Antibody Fv designs against the KH domain of ribosomal protein uS3

A surface that mixes exposed isoleucines with arginines and glutamates poses a chemical problem: covering its hydrophobic groups also takes water away from nearby charges. The helices and strands of the type-2 KH domain of Thermotoga maritima small ribosomal subunit protein uS3 present such a surface. All structures and outcomes here are computed predictions, and none is measured.

Target: IRKIIKNKYYHAGISEIYVERPDAERINITVKTARPGIIIGRKGSEITSLREELERKFNRRVVINIEEIK

Starting Fv: VH: EVQLLESGGGLVQPGGSLRLSCAASGFIVIFSLMSWVRQAPGKGLEWVSSISQFDDETYYADSVKGRFTISRDNSKNTLYLQMNSLRAEDTAVYYCARLGNGSKHARNYKDVWGQGTTVTVSS VL: QAVLTQPASLSASPGASASLTCTLRSGFSVARYSIYWYQQKPGSPPQYLLRYYDESNKQQGSGVPSRFSGSKDASANAGILLISGLQSEDEADYYCMIYRRNSYVFGGGTKLTVL

In silico complex, binder last:
């Protein structure tokens, strides 16, 4: 998971990527970034595509949290 | 700062329809899994429906499937619950909620609940 | 049969401890779920307290005192909310919740009275 996000969005200023499994059915991903707009994309198009790719790859419900670093 | 405000509750006869609205401020609803949770008078919490982040996949409790429809209008940052074929057992306070994912790393992430809007289904 | 079962009420004295249980129905293993806990006071929406999966995978809600803690009793197939050093403000309804199959499931709630 971390590798996919870093490869796609290396220019977003990502400081940390946390992956948590609160239970067997879900993956929580938290991305801390200087430029959240790059990962979100226009009208959320980029983040939607990312979530769908990860759900297909890992067969789990994926929740993605984007946090801006100051 | 981060707030959810429900509206559209009221008194309605059995078989009637009602649309609840939930206006969000301080965050953008498409980025969150959004839910409706209800509480009948003197009773516990019951999850009603959710809509996924980023796309419009919808999920419903068996008790409301086929009668209720969750939706959102991203241009208005507003969540909706269309309730059709209402029954007496649908009488409850309806909460709009962003249910937290329990992350220990998302510093700004937490549950957000509205104050609720009351729906009464009675003759 | 309800997926999550909580006792309807519990009483305890100020300064004592209360142990609130959330029992999963047969066919559900408490080991596979995070147990989320919520507090609700009259006239207010619920407030998130904490999540417990295991000791390395748990989360305390923002501003929730450390006297609130979660655990599990595997032999009883139950999640547990422990409230130590009870204060009068802890008198409230308490709900457990799990996430399952794109749905949320709440317990029936426990009314905690602090006498």
């Amino acid at each position: 998971i971390r590798k996919i996000i870093k490869n796609k969005y290396y220019h977003a200023g990502i400081s940390e990527i946390y992956v948590e499994r609160p239970d067997a059915e879900r993956i929580n991903i938290t991305v801390k970034t200087a430029r959240p707009g790059i990962i979100i994309g226009r009208k959320g198009s980029e983040i939607t595509s990312l979530r769908e790719e990860l759900e297909r790859k890992f067969n789990r419900r994926v929740v993605i949290n984007i946090e801006e670093i100051k | 700062e981060v707030q959810l405000l429900e509206s559209g509750g009221g008194l309605v006869q059995p078989g009637g329809s009602l649309r609840l609205s939930c206006a969000a401020s301080g965050f953008i609803v498409i980025f969150s899994l959004m839910s409706w949770v209800r509480q009948a008078p003197g009773k516990g919490l019951e999850w009603v429906s959710s809509i996924s982040q980023f796309d419009d996949e919808t999920y419903y409790a068996d008790s409301v499937k086929g009668r209720f429809t969750i939706s959102r209008d991203n241009s208005k940052n507003t969540l909706y619950l269309q309730m059709n074929s209402l029954r007496a057992e649908d009488t409850a306070v309806y909460y709009c909620a962003r249910l937290g994912n329990g992350s220990k790393h998302a510093r700004n992430y937490k549950d957000v609940w509205g104050q609720g809007t009351t729906v009464t289904v009675s003759s | 049969q309800a997926v999550l079962t909580q006792p309807a009420s519990l009483s305890a004295s100020p300064g004592a401890s209360a142990s609130l249980t959330c029992t999963l129905r047969s066919g559900f293993s408490v080991a596979r779920y995070s147990i989320y806990w919520y507090q609700q006071k009259p006239g207010s929406p619920p407030q998130y307290l904490l999540r417990y999966y295991d000791e390395s995978n748990k989360q305390q809600g923002s501003g929730v005192p450390s006297r609130f803690s979660g655990s599990k009793d595997a032999s009883a197939n139950a999640g547990i909310l422990l409230i130590s050093g009870l204060q009068s403000e802890d008198e409230a309804d308490y709900y457990c919740m799990i996430y399952r199959r794109n749905s949320y499931v709440f317990g029936g709630g426990t009314k905690l009275t602090v006498l």

Binder residues carry HC or LC for the heavy or light chain, and unlabelled residues belong to the target. Numbering is sequential along each chain. Each design is made from and compared with the template, the best design so far.

The first design combines HC Q53V in CDR-H2 and LC Y99E in CDR-L3. The glutamine hydrogen-bonds to the backbone of target I64, and the tyrosine rests against R26. The pair is predicted to weaken binding. No reliable pose emerges, though valine's inability to make that hydrogen bond may contribute.

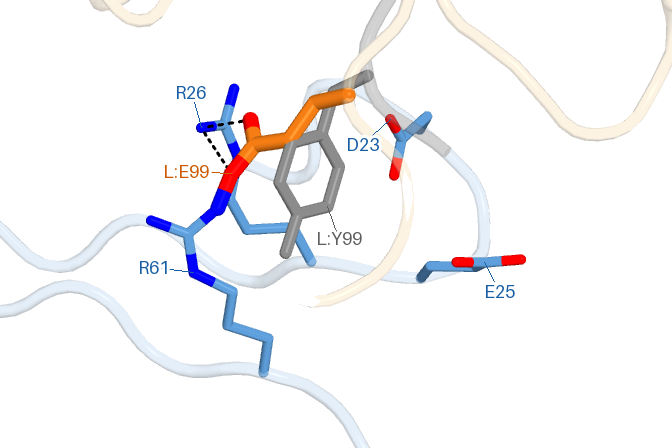
LC Y99E near target E25, R26 and R61, with the old side chain gray, the new one orange and target residues blue. Here and below, any dashes link polar atoms that lie close in one sampled model; the discussion ignores those that don't recur across predictions.

Next come HC K104I in CDR-H3, where the backbone bonds to target E20, and LC Y53V in CDR-L2, where the ring lies against D23. Predicted binding is about unchanged, and the template stays. HC I104 keeps the backbone bond, while LC V53 only grazes P22. New hydrogen bonds elsewhere, to N65 and the I66 backbone, may offset the lost packing.

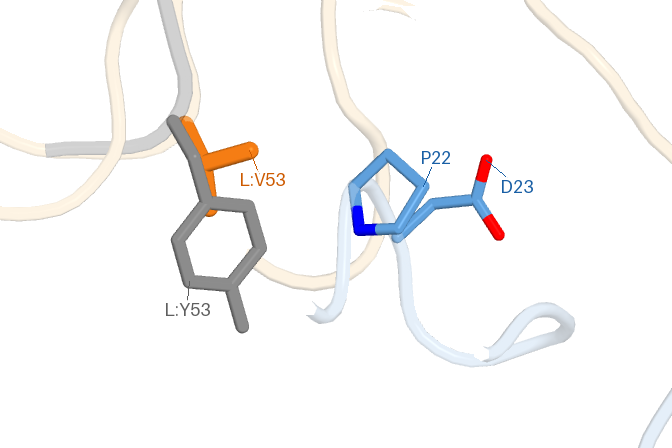
LC Y53V beside target P22 and D23.

HC Q53W, HC S103K and LC N57F replace hydrogen-bond partners of the target's I64 backbone, E20 and R21 backbone, respectively. This design is far less likely to bind, by the model. Its placement is uncertain, but bulkier residues may fit these polar contacts poorly.

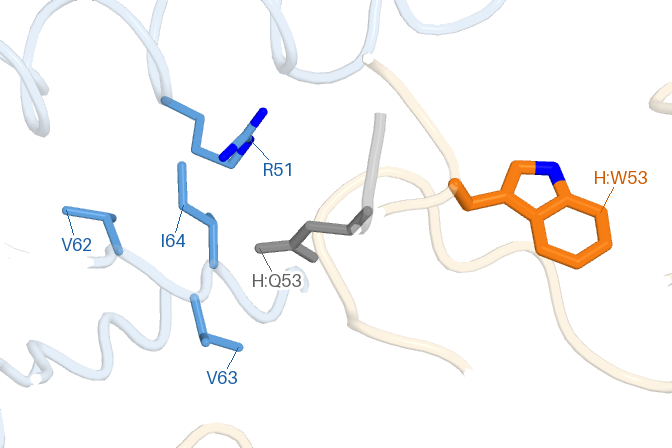
HC Q53W, laid onto the template's pose, near target R51, V63 and I64.

In another design, HC A106L enlarges a residue that brushes target T30, N65 and E67. LC S34A removes a hydroxyl bonded to the P22 backbone, and LC R100S shortens a residue at the edge of E25. The combination underperforms in silico. With no dependable pose, contacts cannot say why.

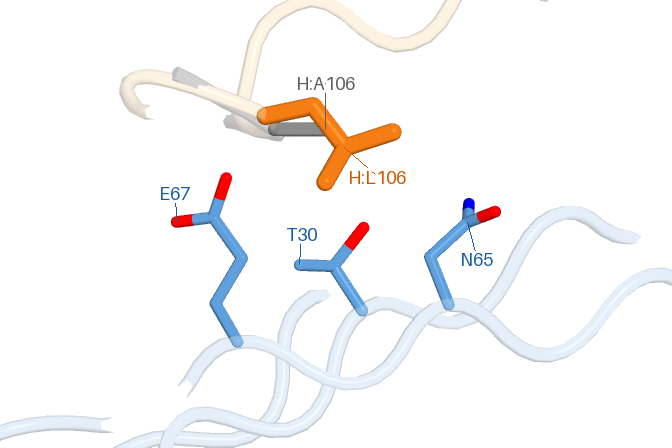
HC A106L near target T30, N65 and E67.

HC F54L, HC N101Y and LC N102Q alter, in turn, packing against target I47, packing and a backbone bond with N28, and a hydrogen bond to R61. The variant is predicted to bind worse. The model cannot place it confidently, so the cause stays open.

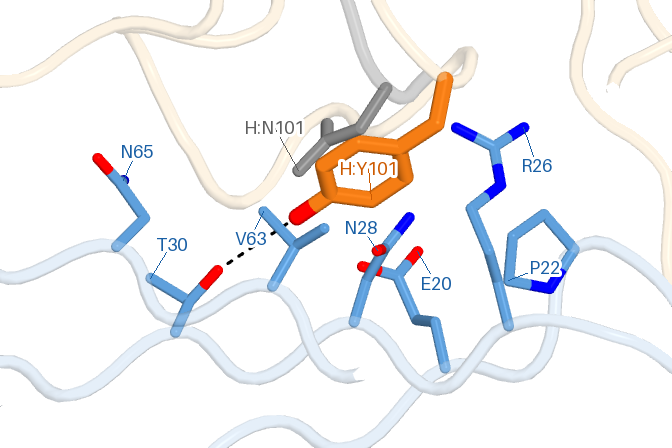
HC N101Y among target E20, N28, T30 and N65.

HC Y59K replaces a tyrosine hydrogen-bonded to target R61, and HC K104I returns at the backbone contact with E20. The pair performs about level in silico and is not kept. HC I104 again holds its bond, suggesting that this contact does not need lysine. HC K59 finds no lasting partner, and LC N102 also lets go of R61, at little apparent cost.

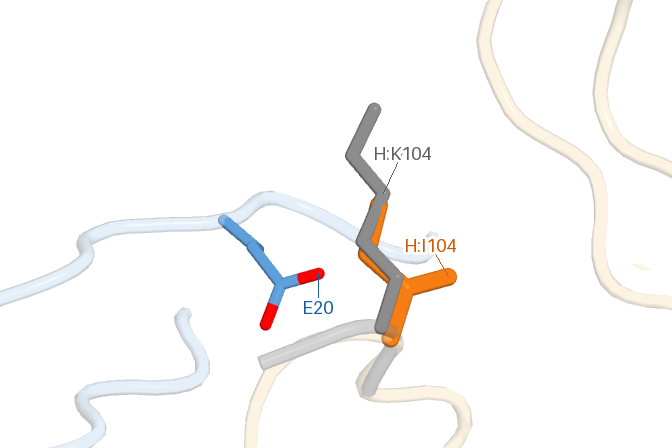
HC K104I beside target E20.

Still on the starting Fv, HC I30F changes a CDR-H1 residue with no lasting contact, HC F54Y adds a hydroxyl to the ring against target I47, and LC Y36W replaces a hydrogen-bond partner of R26. Together they are predicted to strengthen binding, and this becomes the template. HC F30 lies against G44. HC Y54 covers I47 and T48, bonds through its backbone to T48, and also bonds to the I64 backbone. LC W36 only skims D23 and R26. Broader coverage of the helix may help, although no mutation is isolated.

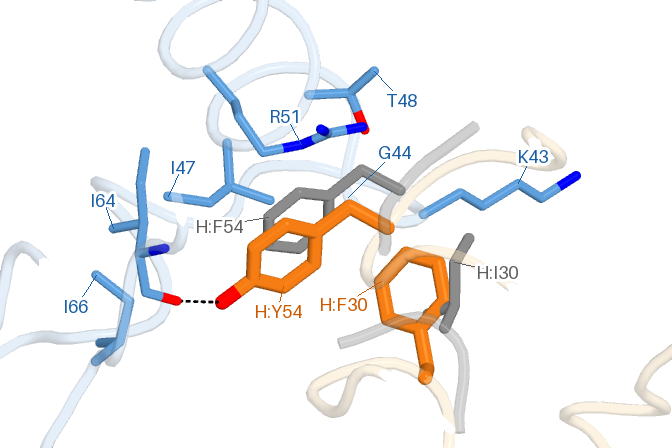
HC F54Y and HC I30F near target G44, I47, T48 and I64.

HC G102P stiffens CDR-H3 where glycine grazes target E20 and N28, while LC Y99F removes the hydroxyl from a ring against E25 and R26. The pair is predicted to destabilize the complex. The proline meets P22 and the phenylalanine adds R61, but HC E57 loses its salt bridge to R61 and LC Y104 its bond to R26. These polar losses may outweigh the gains.

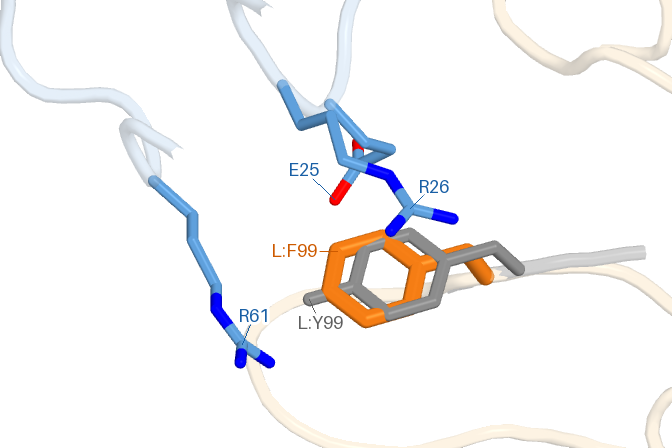
LC Y99F near target E25, R26 and R61.

The same HC G102P is now joined by HC S52L, at a serine lightly touching target R51 and R61, and HC A106V, at an alanine against N65. This design outperforms in silico and becomes the template. In a shifted pose, HC V106 covers N65 and E67, HC L52 brushes R61 and V63, and HC P102 has no steady partner. HC Q53 gains a bond to N65, while HC F30 loosens from G44. A closer fit along the strand may explain the gain.

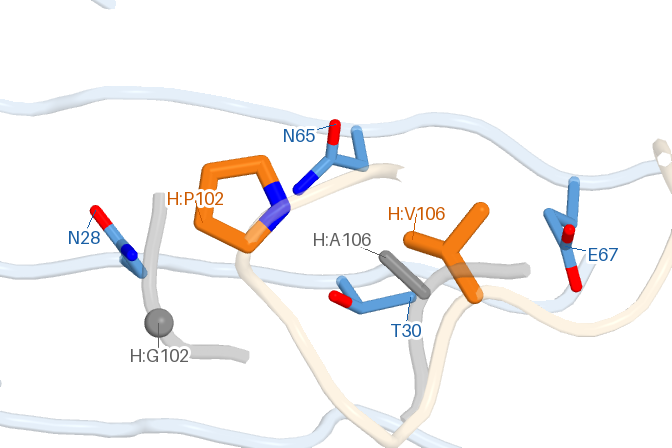
HC A106V and HC G102P near target N28, T30, N65 and E67.

HC Y59W replaces a tyrosine now bonded to target R26, and LC Y99F revisits a ring now without stable contact. The result is more likely to bind, by the model, and both mutations enter the template. HC W59 only grazes R26 and LC F99 stays unengaged, but HC L52 settles against V63. The benefit may therefore be indirect.

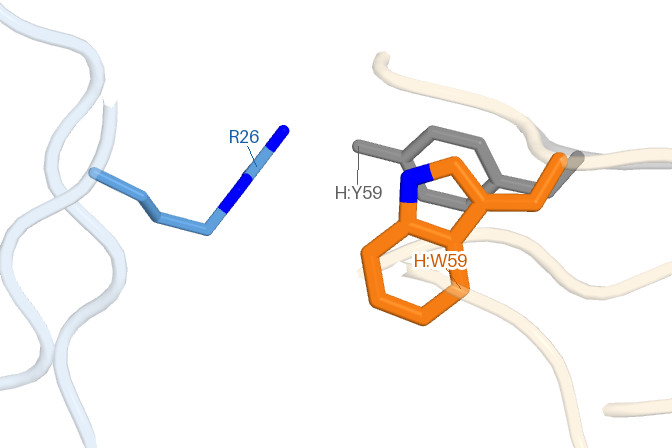
HC Y59W beside target R26.

HC W59Y and LC W36Y restore tyrosines where one tryptophan skims target R26 and the other has no regular contact. This variant is predicted to bind far worse. LC Y36 bonds to R26 and HC Y59 brushes R61, but the pose moves, costing the packing of HC L52 on V63 and HC D55 on R51. The tryptophans may help set the binder's orientation.

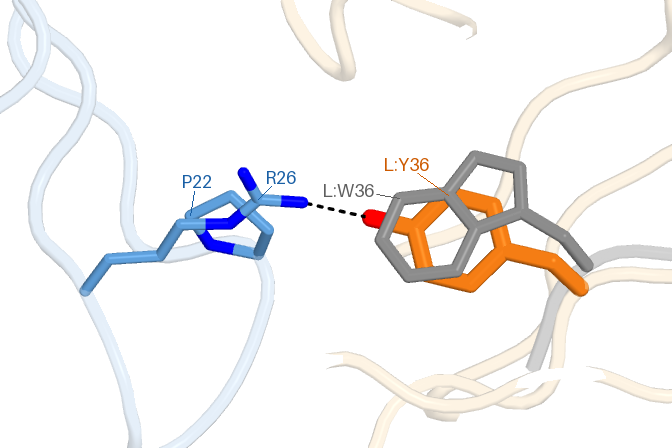
LC W36Y near target P22 and R26, with the old binder laid onto the new pose.

HC R107K changes a residue that bonds through its backbone to target E67 and sits near the like charge of K32. It comes with LC W36Y and LC E55D, both at unengaged positions. The set is predicted to weaken binding. HC K107 keeps the bond, LC Y36 bonds to R26, and LC D55 remains free. The pose shifts, and lost packing on I40 and V63 may be the cost.

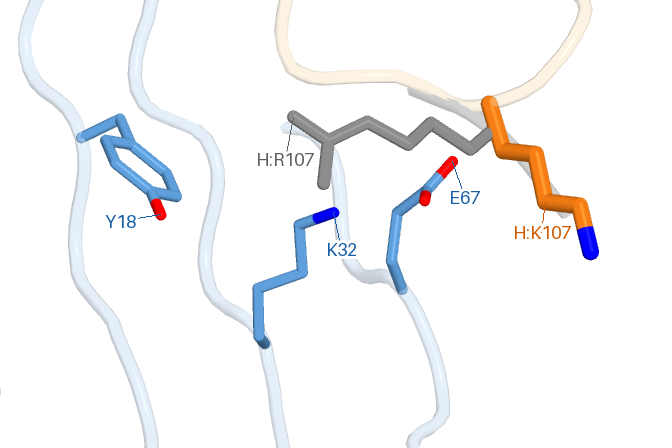
HC R107K near target Y18, K32 and E67.

In the next design, HC Y54V replaces the ring that covers target I40 and I47, at a position whose backbone bonds to R51. HC W59F changes the light contact with R26, and HC N101L replaces an amide bonded to N65. It underperforms by a wide margin in silico. HC V54 still meets both isoleucines, but HC F59 and HC L101 merely graze R61 and N28, respectively. Losing the N65 bond, along with V63 and R51 packing as the pose moves, plausibly contributes.

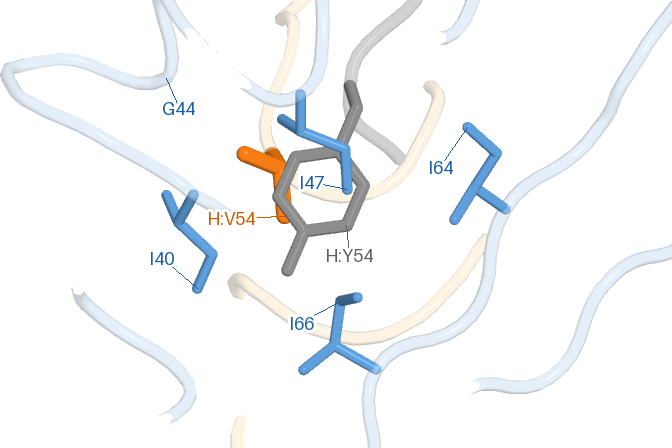
HC Y54V near target I40, I47, I64 and I66.

HC E57K reverses a charge that forms salt bridges with target R26 and R61, and LC W36Y again replaces the unengaged tryptophan. Binding is less likely, by the model. LC Y36 bonds to R26 in a shifted pose, while HC K57 lies near R51 and R61, which probably repel it. Charge cannot take all the blame, since every design with LC W36Y shifts and loses V63 packing.

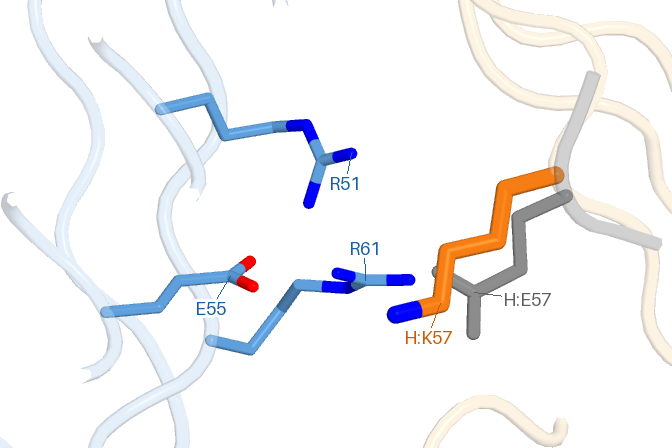
HC E57K near target R51, E55 and R61, with the old binder laid onto the new pose.

HC Y54I changes the ring over target I40 and I47, while HC D55L and HC E57S remove carboxylates that together pair with R26, R51 and R61. The mutations are predicted to destabilize the complex greatly. No trustworthy pose results, but leaving these arginines without counter-charges is a likely cause.

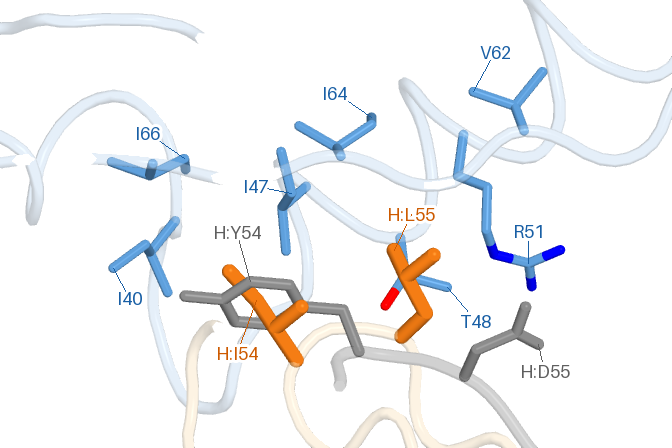
HC Y54I and HC D55L near target I40, I47, T48 and R51.

HC F31V shrinks the residue against target I40, HC Q53N shortens the amide bonded to N65 and the I64 backbone, and HC N101R replaces another N65 partner. Predicted binding is much weaker. The placement is unresolved, though the shorter side chains may no longer reach their partners.

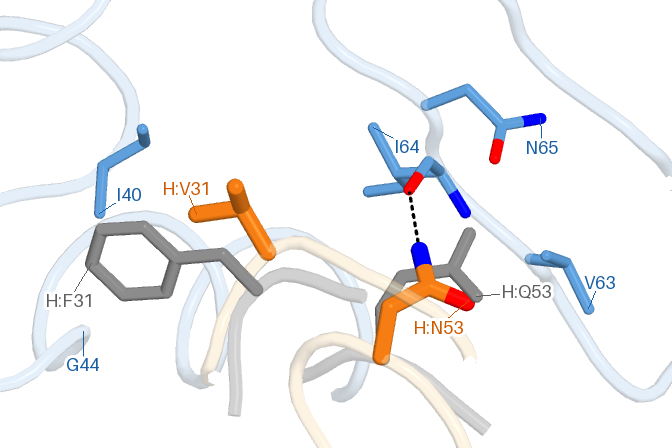
HC Q53N and HC F31V near target I40, I64 and N65.

HC F30Y alters a ring skimming target K43, G44 and T48, HC F31L the ring on I40, and HC Y54N the ring on I40 and I47. This design is predicted to bind far worse. HC Y30 bonds to T48 and HC L31 covers both isoleucines. HC N54 keeps the backbone bond to R51 and takes over the I64 backbone bond from HC Q53, but loses its packing. The new contacts apparently do not make up for the lost aromatic surface.

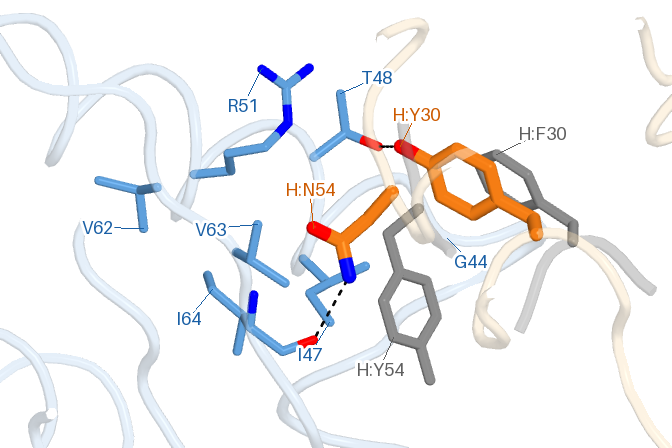
HC Y54N and HC F30Y near target G44, I47, T48, R51 and I64.

The best design overall carries HC I30F, S52L, F54Y, Y59W, G102P and A106V, with LC Y36W and Y99F. It is predicted to bind far better than the start, with moderate confidence in the modelled interface.

Final Fv: VH: EVQLLESGGGLVQPGGSLRLSCAASGFIVFFSLMSWVRQAPGKGLEWVSSILQYDDETWYADSVKGRFTISRDNSKNTLYLQMNSLRAEDTAVYYCARLGNPSKHVRNYKDVWGQGTTVTVSS VL: QAVLTQPASLSASPGASASLTCTLRSGFSVARYSIWWYQQKPGSPPQYLLRYYDESNKQQGSGVPSRFSGSKDASANAGILLISGLQSEDEADYYCMIFRRNSYVFGGGTKLTVL

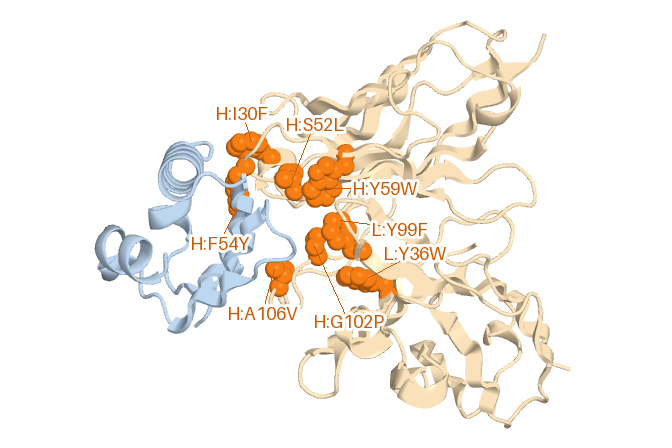
The final complex, with the target pale blue, the binder pale orange and side chains that differ from the start as orange spheres.

The predictions favor an interface carried by the heavy chain, though mutations come in groups and individual roles remain inferences. Aromatic rings at HC 31 and HC 54 cover target I40 and I47, and acidic residues at HC 55 and HC 57 meet R26, R51 and R61. Along the strand, leucine at HC 52 fits V63, the amides of HC Q53 and HC N101 bond to N65, and valine at HC 106 covers N65 and E67. HC S103 and HC H105 engage E20 and T30, while the backbones of HC 107 and HC 108 hold E67. The predictions also favor tryptophan at HC 59 and LC 36, despite little direct contact. They disfavor designs that remove the rings over the isoleucines, neutralize or reverse the acidic pair, replace the amides facing N65, or gain a local hydrogen bond at the expense of the wider packing.